# Fitting a helical minibinder to a DnaA ATPase domain

How can a small protein cover exposed aromatic and aliphatic side chains while accommodating the charged groups around them? This site, on a DnaA ATPase domain-containing protein from Streptococcus uberis, mixes all three across helices and loops. Every structure and binding effect here is a computational prediction, with no experimental measurement behind it.

The target sequence is: MEIEKQYLSDTIFVHDGNRLAIRALEAIILKKMRFHPLIIHGKKGTGKSQLLKTAVKVIHEQNKFEFSSAESLKNYAYSEAYKIVLISAENLTKEILEILIFSDIKYVLIDDLQLLPKDSDIEEKLFLLNESGYIQLIATSNVEPRDLDICEKLKYQLNLGMVVNIIPEISN

The starting binder, 76 residues long, is: NKEEKLLEKKLERILERAPHLLKKVAPGLTEEELEEIEEEMAEAIEEAVENSTEDKPDIYESAVSIAWRIVKKYIN

The two are predicted to dock like this:
């Protein structure tokens, strides 16, 4: 018996302000298109974080996918192959990024890139993670990637994929 | 058994990915130099595994750290 996969658009209310972001995520999840990295930006309260959490549930159907420490991440990375993780940018450390680079994790979702710790080692390792060719990065930001307070080569790299805006529903 | 095979698989993954990472951080390395670095890395990881009494995930984390220590030598 085959279990039907649930589309992201079946679990989130789609409107004109979020349609492109949802379609881009669905294309990645269904492996129809390759947008690496995918950056979803929008003001606070537009549903970016919830969109990431819903995408994880649709992709992986597992309850444990959010991480905030290297200790919990190492056990997860060791135990499974082809996994997904969701991490808030403020919790990224060089140790977490080192684990991700050498792991079997395929989907790395980073929430709130504007909160990335100001640390050249963290920025360099995030750059290397994106350059690895082994992962799909999906991240949110409250500003466009070009306006992030990060080093220029990482900023440039984040613009090479797809950059999508989310705005509030326009009900006119 | 499954645990021994899993650790071996994870360690092999590190060794598979390290040359690609080195090509990014040190694009001037030759294939011969990459092979020598990979051998150095494999040897260091093997020694850490042989000398460890830690649980398998901790051994894995140690191997990741060893790999990064070696790669870091080539980052400007």
């Amino acid at each position: 018996m085959e279990i039907e996969k649930q589309y992201l658009s079946d679990t989130i209310f789609v409107h004109d302000g979020n349609r492109l972001a949802i379609r881009a995520l669905e294309a990645i999840i269904l492996k129809k298109m390759r947008f690496h990295p995918l950056i979803i930006h929008g003001k606070k309260g537009t549903g970016k974080s919830q969109l990431l959490k819903t995408a994880v549930k649709v992709i992986h159907e597992q309850n444990k996918f959010e991480f905030s420490s290297a200790e919990s991440l190492k056990n997860y990375a060791y135990s499974e192959a082809y996994k997904i993780v969701l991490i808030s940018a403020e919790n990224l450390t060089k140790e977490i990024l080192e684990i991700l680079i050498f792991s079997d994790i395929k989907y790395v979702l980073i929430d709130d890139l504007q909160l990335l710790p100001k640390d050249s080692d963290i920025e360099e390792k995030l750059f290397l993670l994106n350059e690895s060719g082994y992962i799909q990065l999906i991240a949110t930001s409250n500003v466009e990637p070009r306006d992030l307070d990060i080093c220029e080569k990482l900023k440039y790299q984040l613009n090479l994929g797809m950059v999508v805006n989310i705005i509030p529903e326009i009900s006119n | 058994n499954k645990e021994e095979k899993l650790l071996e698989k994870k360690l092999e993954r590190i060794l598979e990915r390290a040359p690609h990472l080195l090509k990014k951080v040190a694009p001037g390395l030759t294939e011969e130099e990459l092979e020598e670095i990979e051998e150095e890395m494999a040897e260091a990881i093997e020694e850490a595994v042989e000398n460890s009494t830690e649980d398998k995930p901790d051994i894995y984390e140690s191997a990741v750290s060893i790999a990064w220590r070696i790669v870091k030598k080539y980052i400007n």

The binder's first and third helices face the target, gathering around its Tyr78 and Phe102. Each candidate makes substitutions in the baseline, the best binder so far, and these are kept only if it outranks that baseline.

## R17M, K24R, D58Y and W68H

Are these substitutions likely to make the binder stickier? No, it is predicted to be far less sticky, with no reliable bound arrangement to inspect.

In the baseline, Arg17 hydrogen-bonds to the target's Ser103 backbone, Lys24 touches its Glu131, and Asp58 pairs with its Lys74. Trp68 covers a largely nonpolar target patch including Ile101, Phe102 and Leu128. Smaller, more polar histidine may cover it poorly, but no substitution can be singled out.

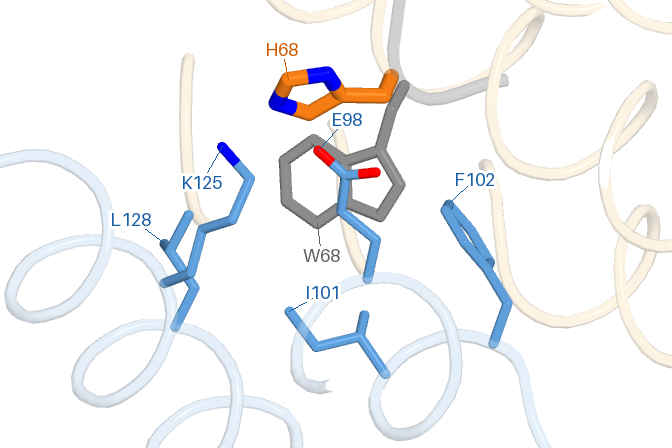
W68H, overlaid on the earlier design's pose, with the old side chain gray, the new one orange and target Glu98, Ile101, Phe102, Lys125 and Leu128 blue. Only one of the repeated predictions is pictured each time, with dashes for its possible hydrogen bonds; only those that persist from model to model count as bonds in the text.

## K72E

Is K72E worth synthesizing for tighter binding? Yes, the prediction favors it, and it becomes the baseline.

Lys72, on the binder's third helix, has no lasting partner. Glutamate forms a salt bridge with target Lys125, which plausibly outweighs sitting near the like-charged target Glu98. Elsewhere, binder Ala18 reaches target Phe102, while binder Arg13 and His20 lose contacts.

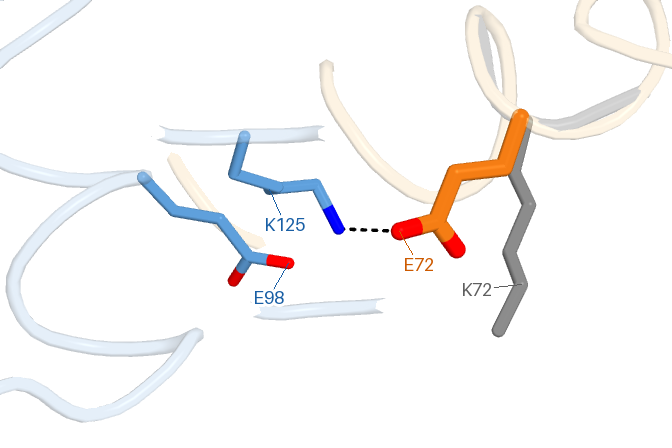
K72E beside target Glu98 and Lys125.

## E46Q

How does E46Q stack up against the baseline? Predicted binding is roughly level.

Position 46 lies on the binder's second helix, and neither side chain steadily touches the target, so the lost charge has little to affect.

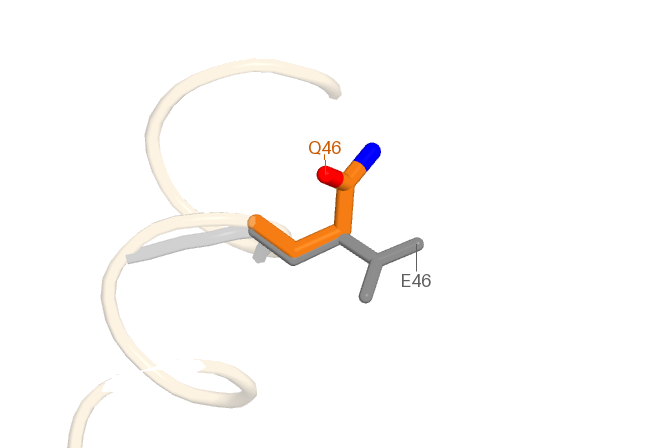
E46Q, with no target residue near enough to draw.

## K56E

Is K56E likely to make the binder stickier? No, binding is likely unchanged.

Lysine and glutamate both lean on target Tyr78 from the third helix. Despite new polar contacts elsewhere, the charge here seems to matter little.

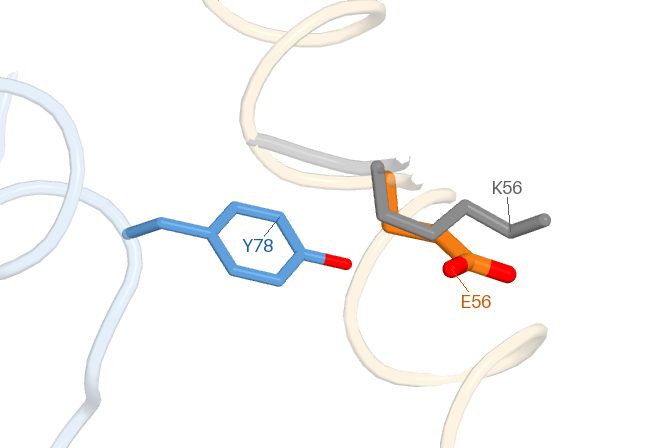
K56E against target Tyr78.

## L6H

Is L6H worth making for a tighter grip? Probably not, as predicted binding holds steady.

Leu6, early in the first helix, rests on target Tyr78 and Glu80. Histidine keeps both contacts and hydrogen-bonds to Glu80 and the Tyr78 backbone. Such bonds may merely replace those made with water.

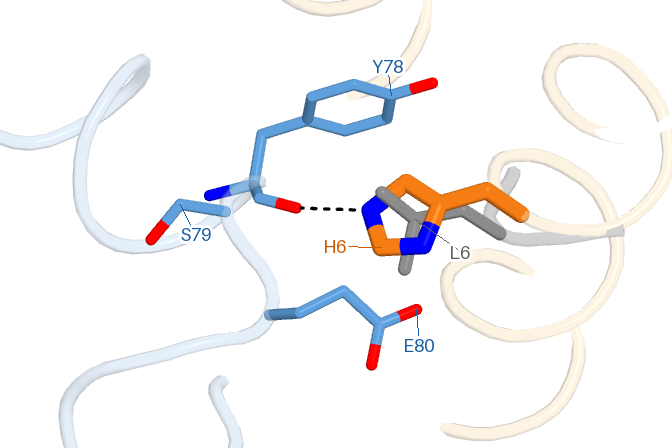
L6H near target Tyr78, Ser79 and Glu80.

## I14V, A18G, K56A and E61V

How does this candidate compare on binding? It is predicted to be ahead, and all four substitutions enter the baseline.

Val61 gives up glutamate's salt bridge to target Lys74, but still touches that residue, reaches target Ile99 and removes a negative charge near target Glu71. Val14 retains the contact with target Phe102, Gly18 only grazes it, and Ala56 stays on target Tyr78. Binder Val71 and Ile75 newly meet target Phe102 and Leu128, respectively. Smaller side chains may let the helices settle better, though the credit belongs to the group.

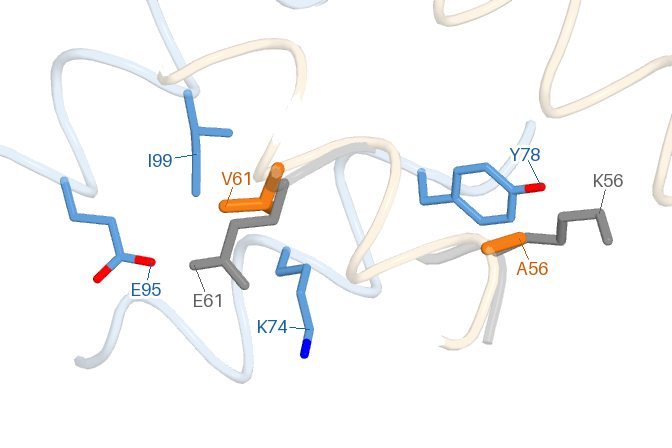
E61V and K56A with target Lys74, Tyr78, Glu95 and Ile99.

## L6K, K10L, R17L and V64L

Are these likely to make the binder stickier? No, predicted binding falls sharply.

Leu10 loses lysine's backbone hydrogen bonds and salt bridge to target Asp104. Leu17 still touches target Phe102 and Tyr134 but cannot bond to the Ser103 backbone. Lys6 adds a bond to the target's Tyr78 backbone, while Leu64 trades target Glu98 for Ile99, and binder Val14 leaves Phe102. Lost polar anchoring or crowding could be responsible.

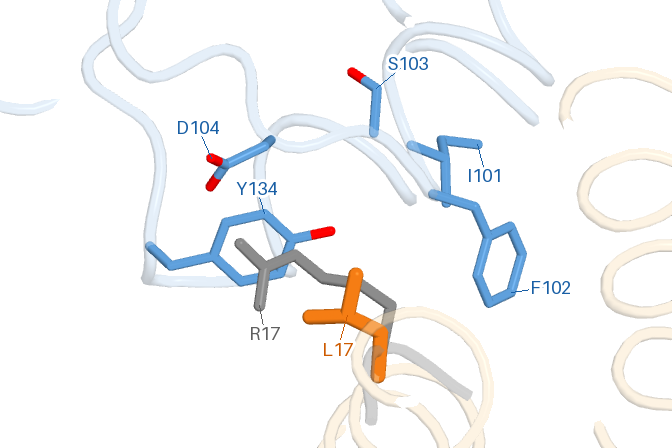
R17L among target Ile101, Phe102, Ser103, Asp104 and Tyr134.

## R13H

Is R13H worth synthesizing? Probably not, since modelled binding looks unchanged.

Arg13, in the first helix, lies against target Asp104. Histidine keeps that contact and bonds to the target's Ser103 backbone, so either polar side chain appears to serve.

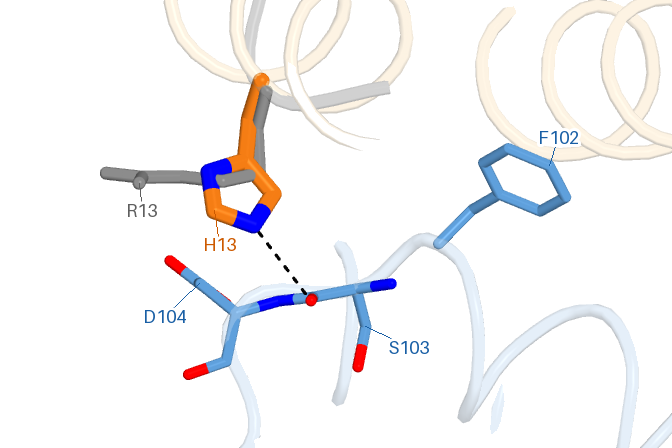
R13H near target Phe102, Ser103 and Asp104.

## D58N

Where does D58N stand against the baseline? The two are roughly level in predicted binding.

The binder's salt bridge to target Lys74 becomes a neutral hydrogen bond with some packing, suggesting that a full charge is dispensable here.

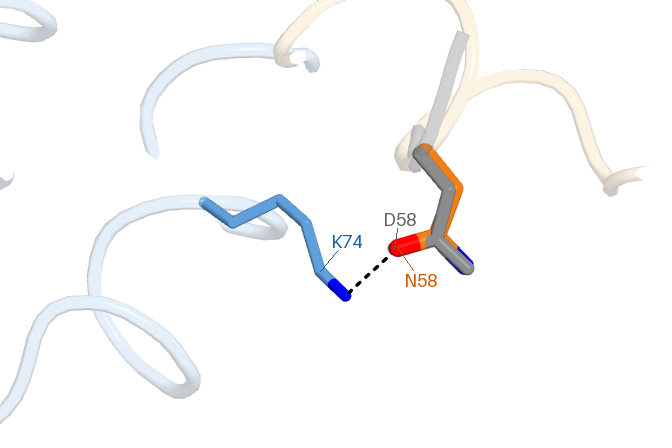
D58N beside target Lys74.

## H20K and L21K

Is this pair likely to make the binder stickier? No, it is expected to be much less sticky.

His20 rests on target Tyr134 and bonds to the Ser132 backbone, whereas Lys20 hardly reaches Tyr134. Position 21 shifts from target Ser132 to Ile101, bringing a charge toward nonpolar surface. Shedding water from that charge could be costly, although the two effects cannot be separated.

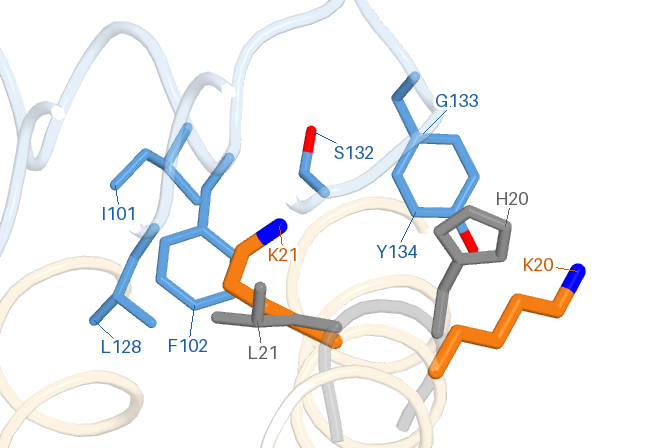
L21K and H20K with target Ile101, Phe102, Leu128, Ser132 and Tyr134.

## V14F

Is V14F worth making for tighter binding? No, it is predicted to bind worse.

Both side chains touch target Phe102, but with phenylalanine, binder Val71 no longer does. The ring may crowd a space that accepts valine or isoleucine. That remains an inference, since Val71 also loses this contact in candidates that hold level.

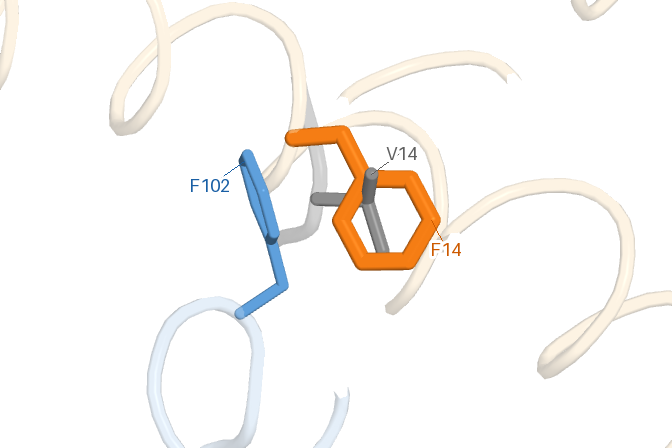
V14F against target Phe102.

## L6S, R17M, K24F and V61Q

How does this set stack up? Its predicted binding is far behind the baseline's.

Ser6 bonds to target Glu80 but abandons Tyr78, and Gln61 keeps target Lys74 but loses Ile99. Phe24 gains contact with target Glu131. Met17 preserves arginine's aromatic contacts without its bond to the target's Ser103 backbone. Thinner packing and that missing bond may both contribute.

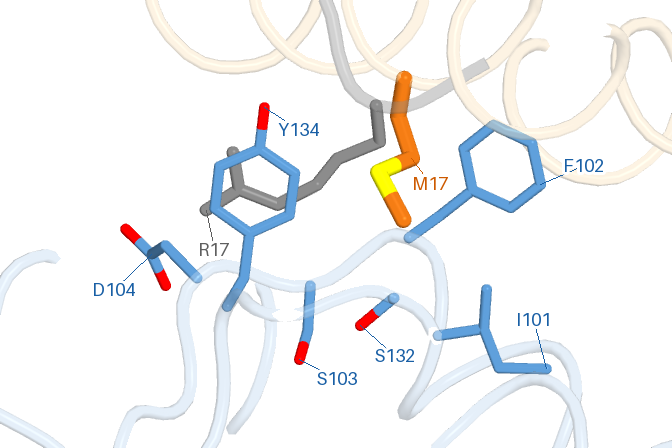
R17M among target Ile101, Phe102, Ser103, Asp104, Ser132 and Tyr134.

## K10R and Y60W

Are K10R and Y60W likely to make the binder stickier? No, the prediction barely moves.

Arg10 maintains lysine's salt bridge to target Asp104. Trp60 keeps tyrosine's contacts with target Ala77 and Tyr78 and extends to Ile99 and Ser103. Touching more residues evidently need not mean fitting better.

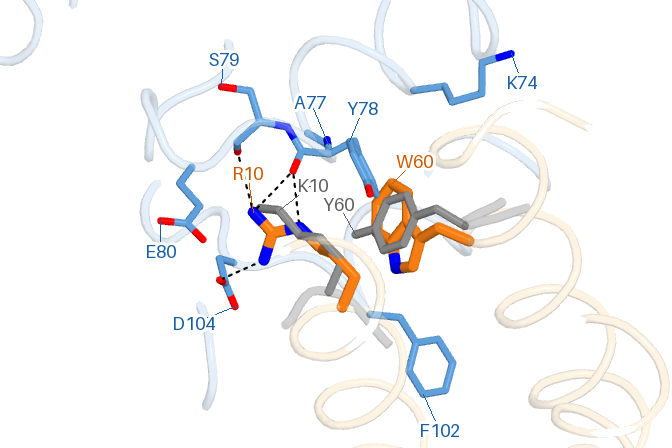
K10R and Y60W with target Lys74, Ala77, Tyr78, Phe102 and Asp104.

## L6H on the current baseline

Is L6H worth synthesizing in this background? Probably not, because computed binding is again about the same.

Histidine retains leucine's packing on target Tyr78 and Glu80 and bonds to the Tyr78 backbone, this time without a bond to Glu80.

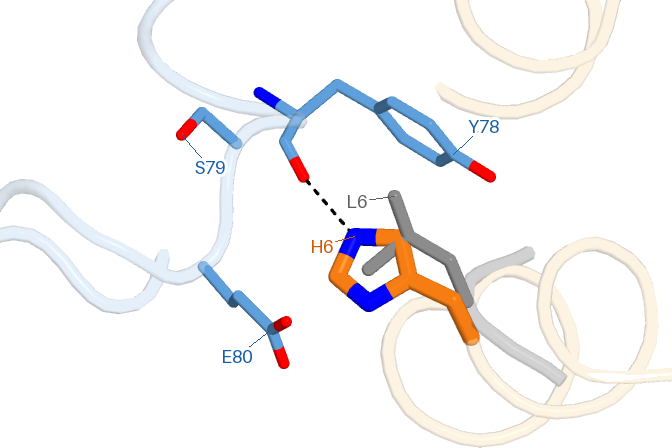
L6H alongside target Tyr78, Ser79 and Glu80.

## R17F, L21M, D58Y and Y60M

How does this candidate measure up? It is predicted to fall far behind, and its placement on the target is uncertain.

Phenylalanine cannot reproduce Arg17's bond to the target's Ser103 backbone, tyrosine lacks Asp58's charge for target Lys74, and Met60 removes a ring from target Tyr78. Met21 replaces the leucine beside target Ser132. Without a dependable structure, the cause stays open.

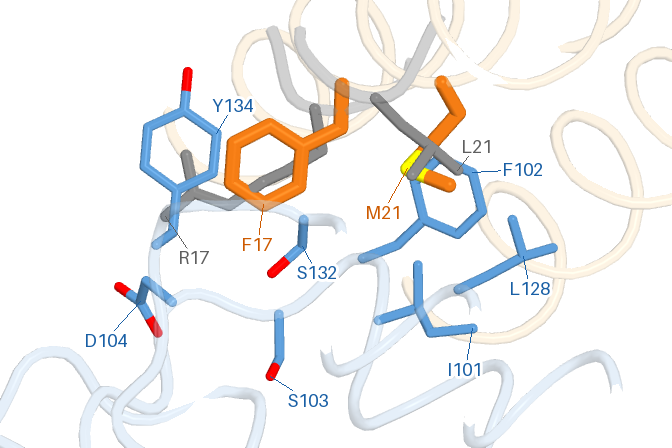
R17F and L21M with target Phe102, Ser103, Leu128, Ser132 and Tyr134.

## H20Y

Is H20Y likely to make the binder stickier? No, it is likely unchanged.

Tyrosine loses histidine's bond to the target's Ser132 backbone but stays against Tyr134. Ring contact may therefore matter more than that bond.

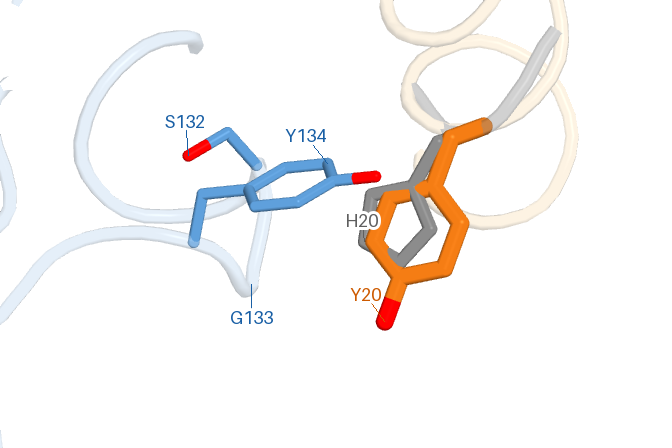
H20Y near target Ser132, Gly133 and Tyr134.

## K10G and W68M

Is this pair worth synthesizing for tighter binding? Yes, it is predicted to bind better, and both substitutions are kept.

Gly10 surrenders lysine's backbone bonds and salt bridge to target Asp104, but also removes a positive charge near target Lys83. Binder Arg13 now bonds to the backbone of target Ala77 and Phe102, perhaps using the vacated space, and binder Glu3 bonds to target Tyr78. Flexible Met68 keeps tryptophan's contacts with target Glu98, Phe102 and Lys125 while releasing Leu128. Either substitution, or both, could explain the gain.

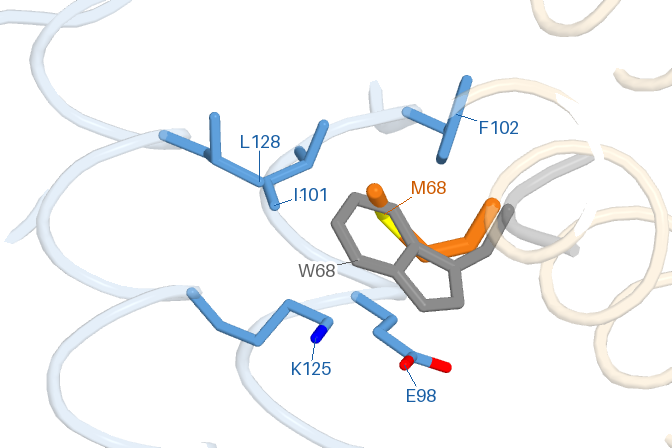
W68M among target Glu98, Ile101, Phe102, Lys125 and Leu128.

## The resulting binder

The best design carries K10G, I14V, A18G, K56A, E61V, W68M and K72E. It is predicted to bind far better than the starting binder, with a confidently modelled interface.

Its sequence is: NKEEKLLEKGLERVLERGPHLLKKVAPGLTEEELEEIEEEMAEAIEEAVENSTEDAPDIYVSAVSIAMRIVEKYIN

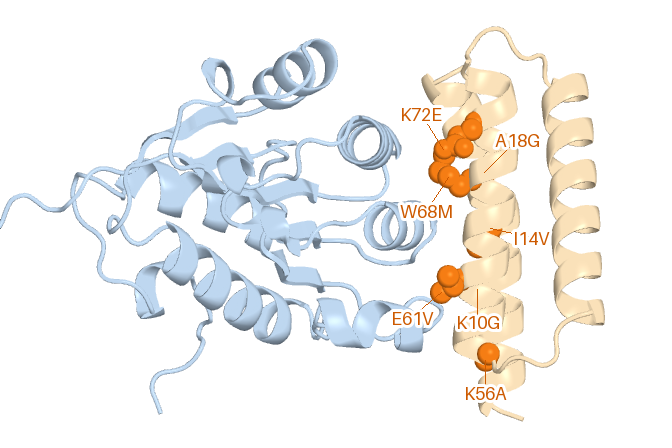
The whole complex, with the target pale blue, the binder pale orange and side chains that differ from the start as orange spheres.

## What this target wants

The predictions favor modest nonpolar side chains around target Phe102, supplied by binder Val14, Val64, Ala67 and Met68, and disfavor phenylalanine at 14. Target Tyr78 is held by binder Leu6, Ala56, Pro57 and Tyr60, with some freedom of side chain at 6 and 56 and room for tryptophan at 60.

Along the target loop that includes Ser103 and Asp104, they favor hydrogen-bond donors at binder positions 13 and 17. Every candidate replacing Arg17 with a nonpolar residue fares far worse, though always alongside other substitutions. A ring at binder position 20 suits target Tyr134, and lysines at 20 and 21 together are best avoided.

Finally, the predictions favor glutamate at binder position 72, facing target Lys125, the only substitution to improve the design by itself. Other salt bridges, at binder positions 10, 58 and 61, appear expendable, and extra hydrogen bonds at the rim bring no evident gain.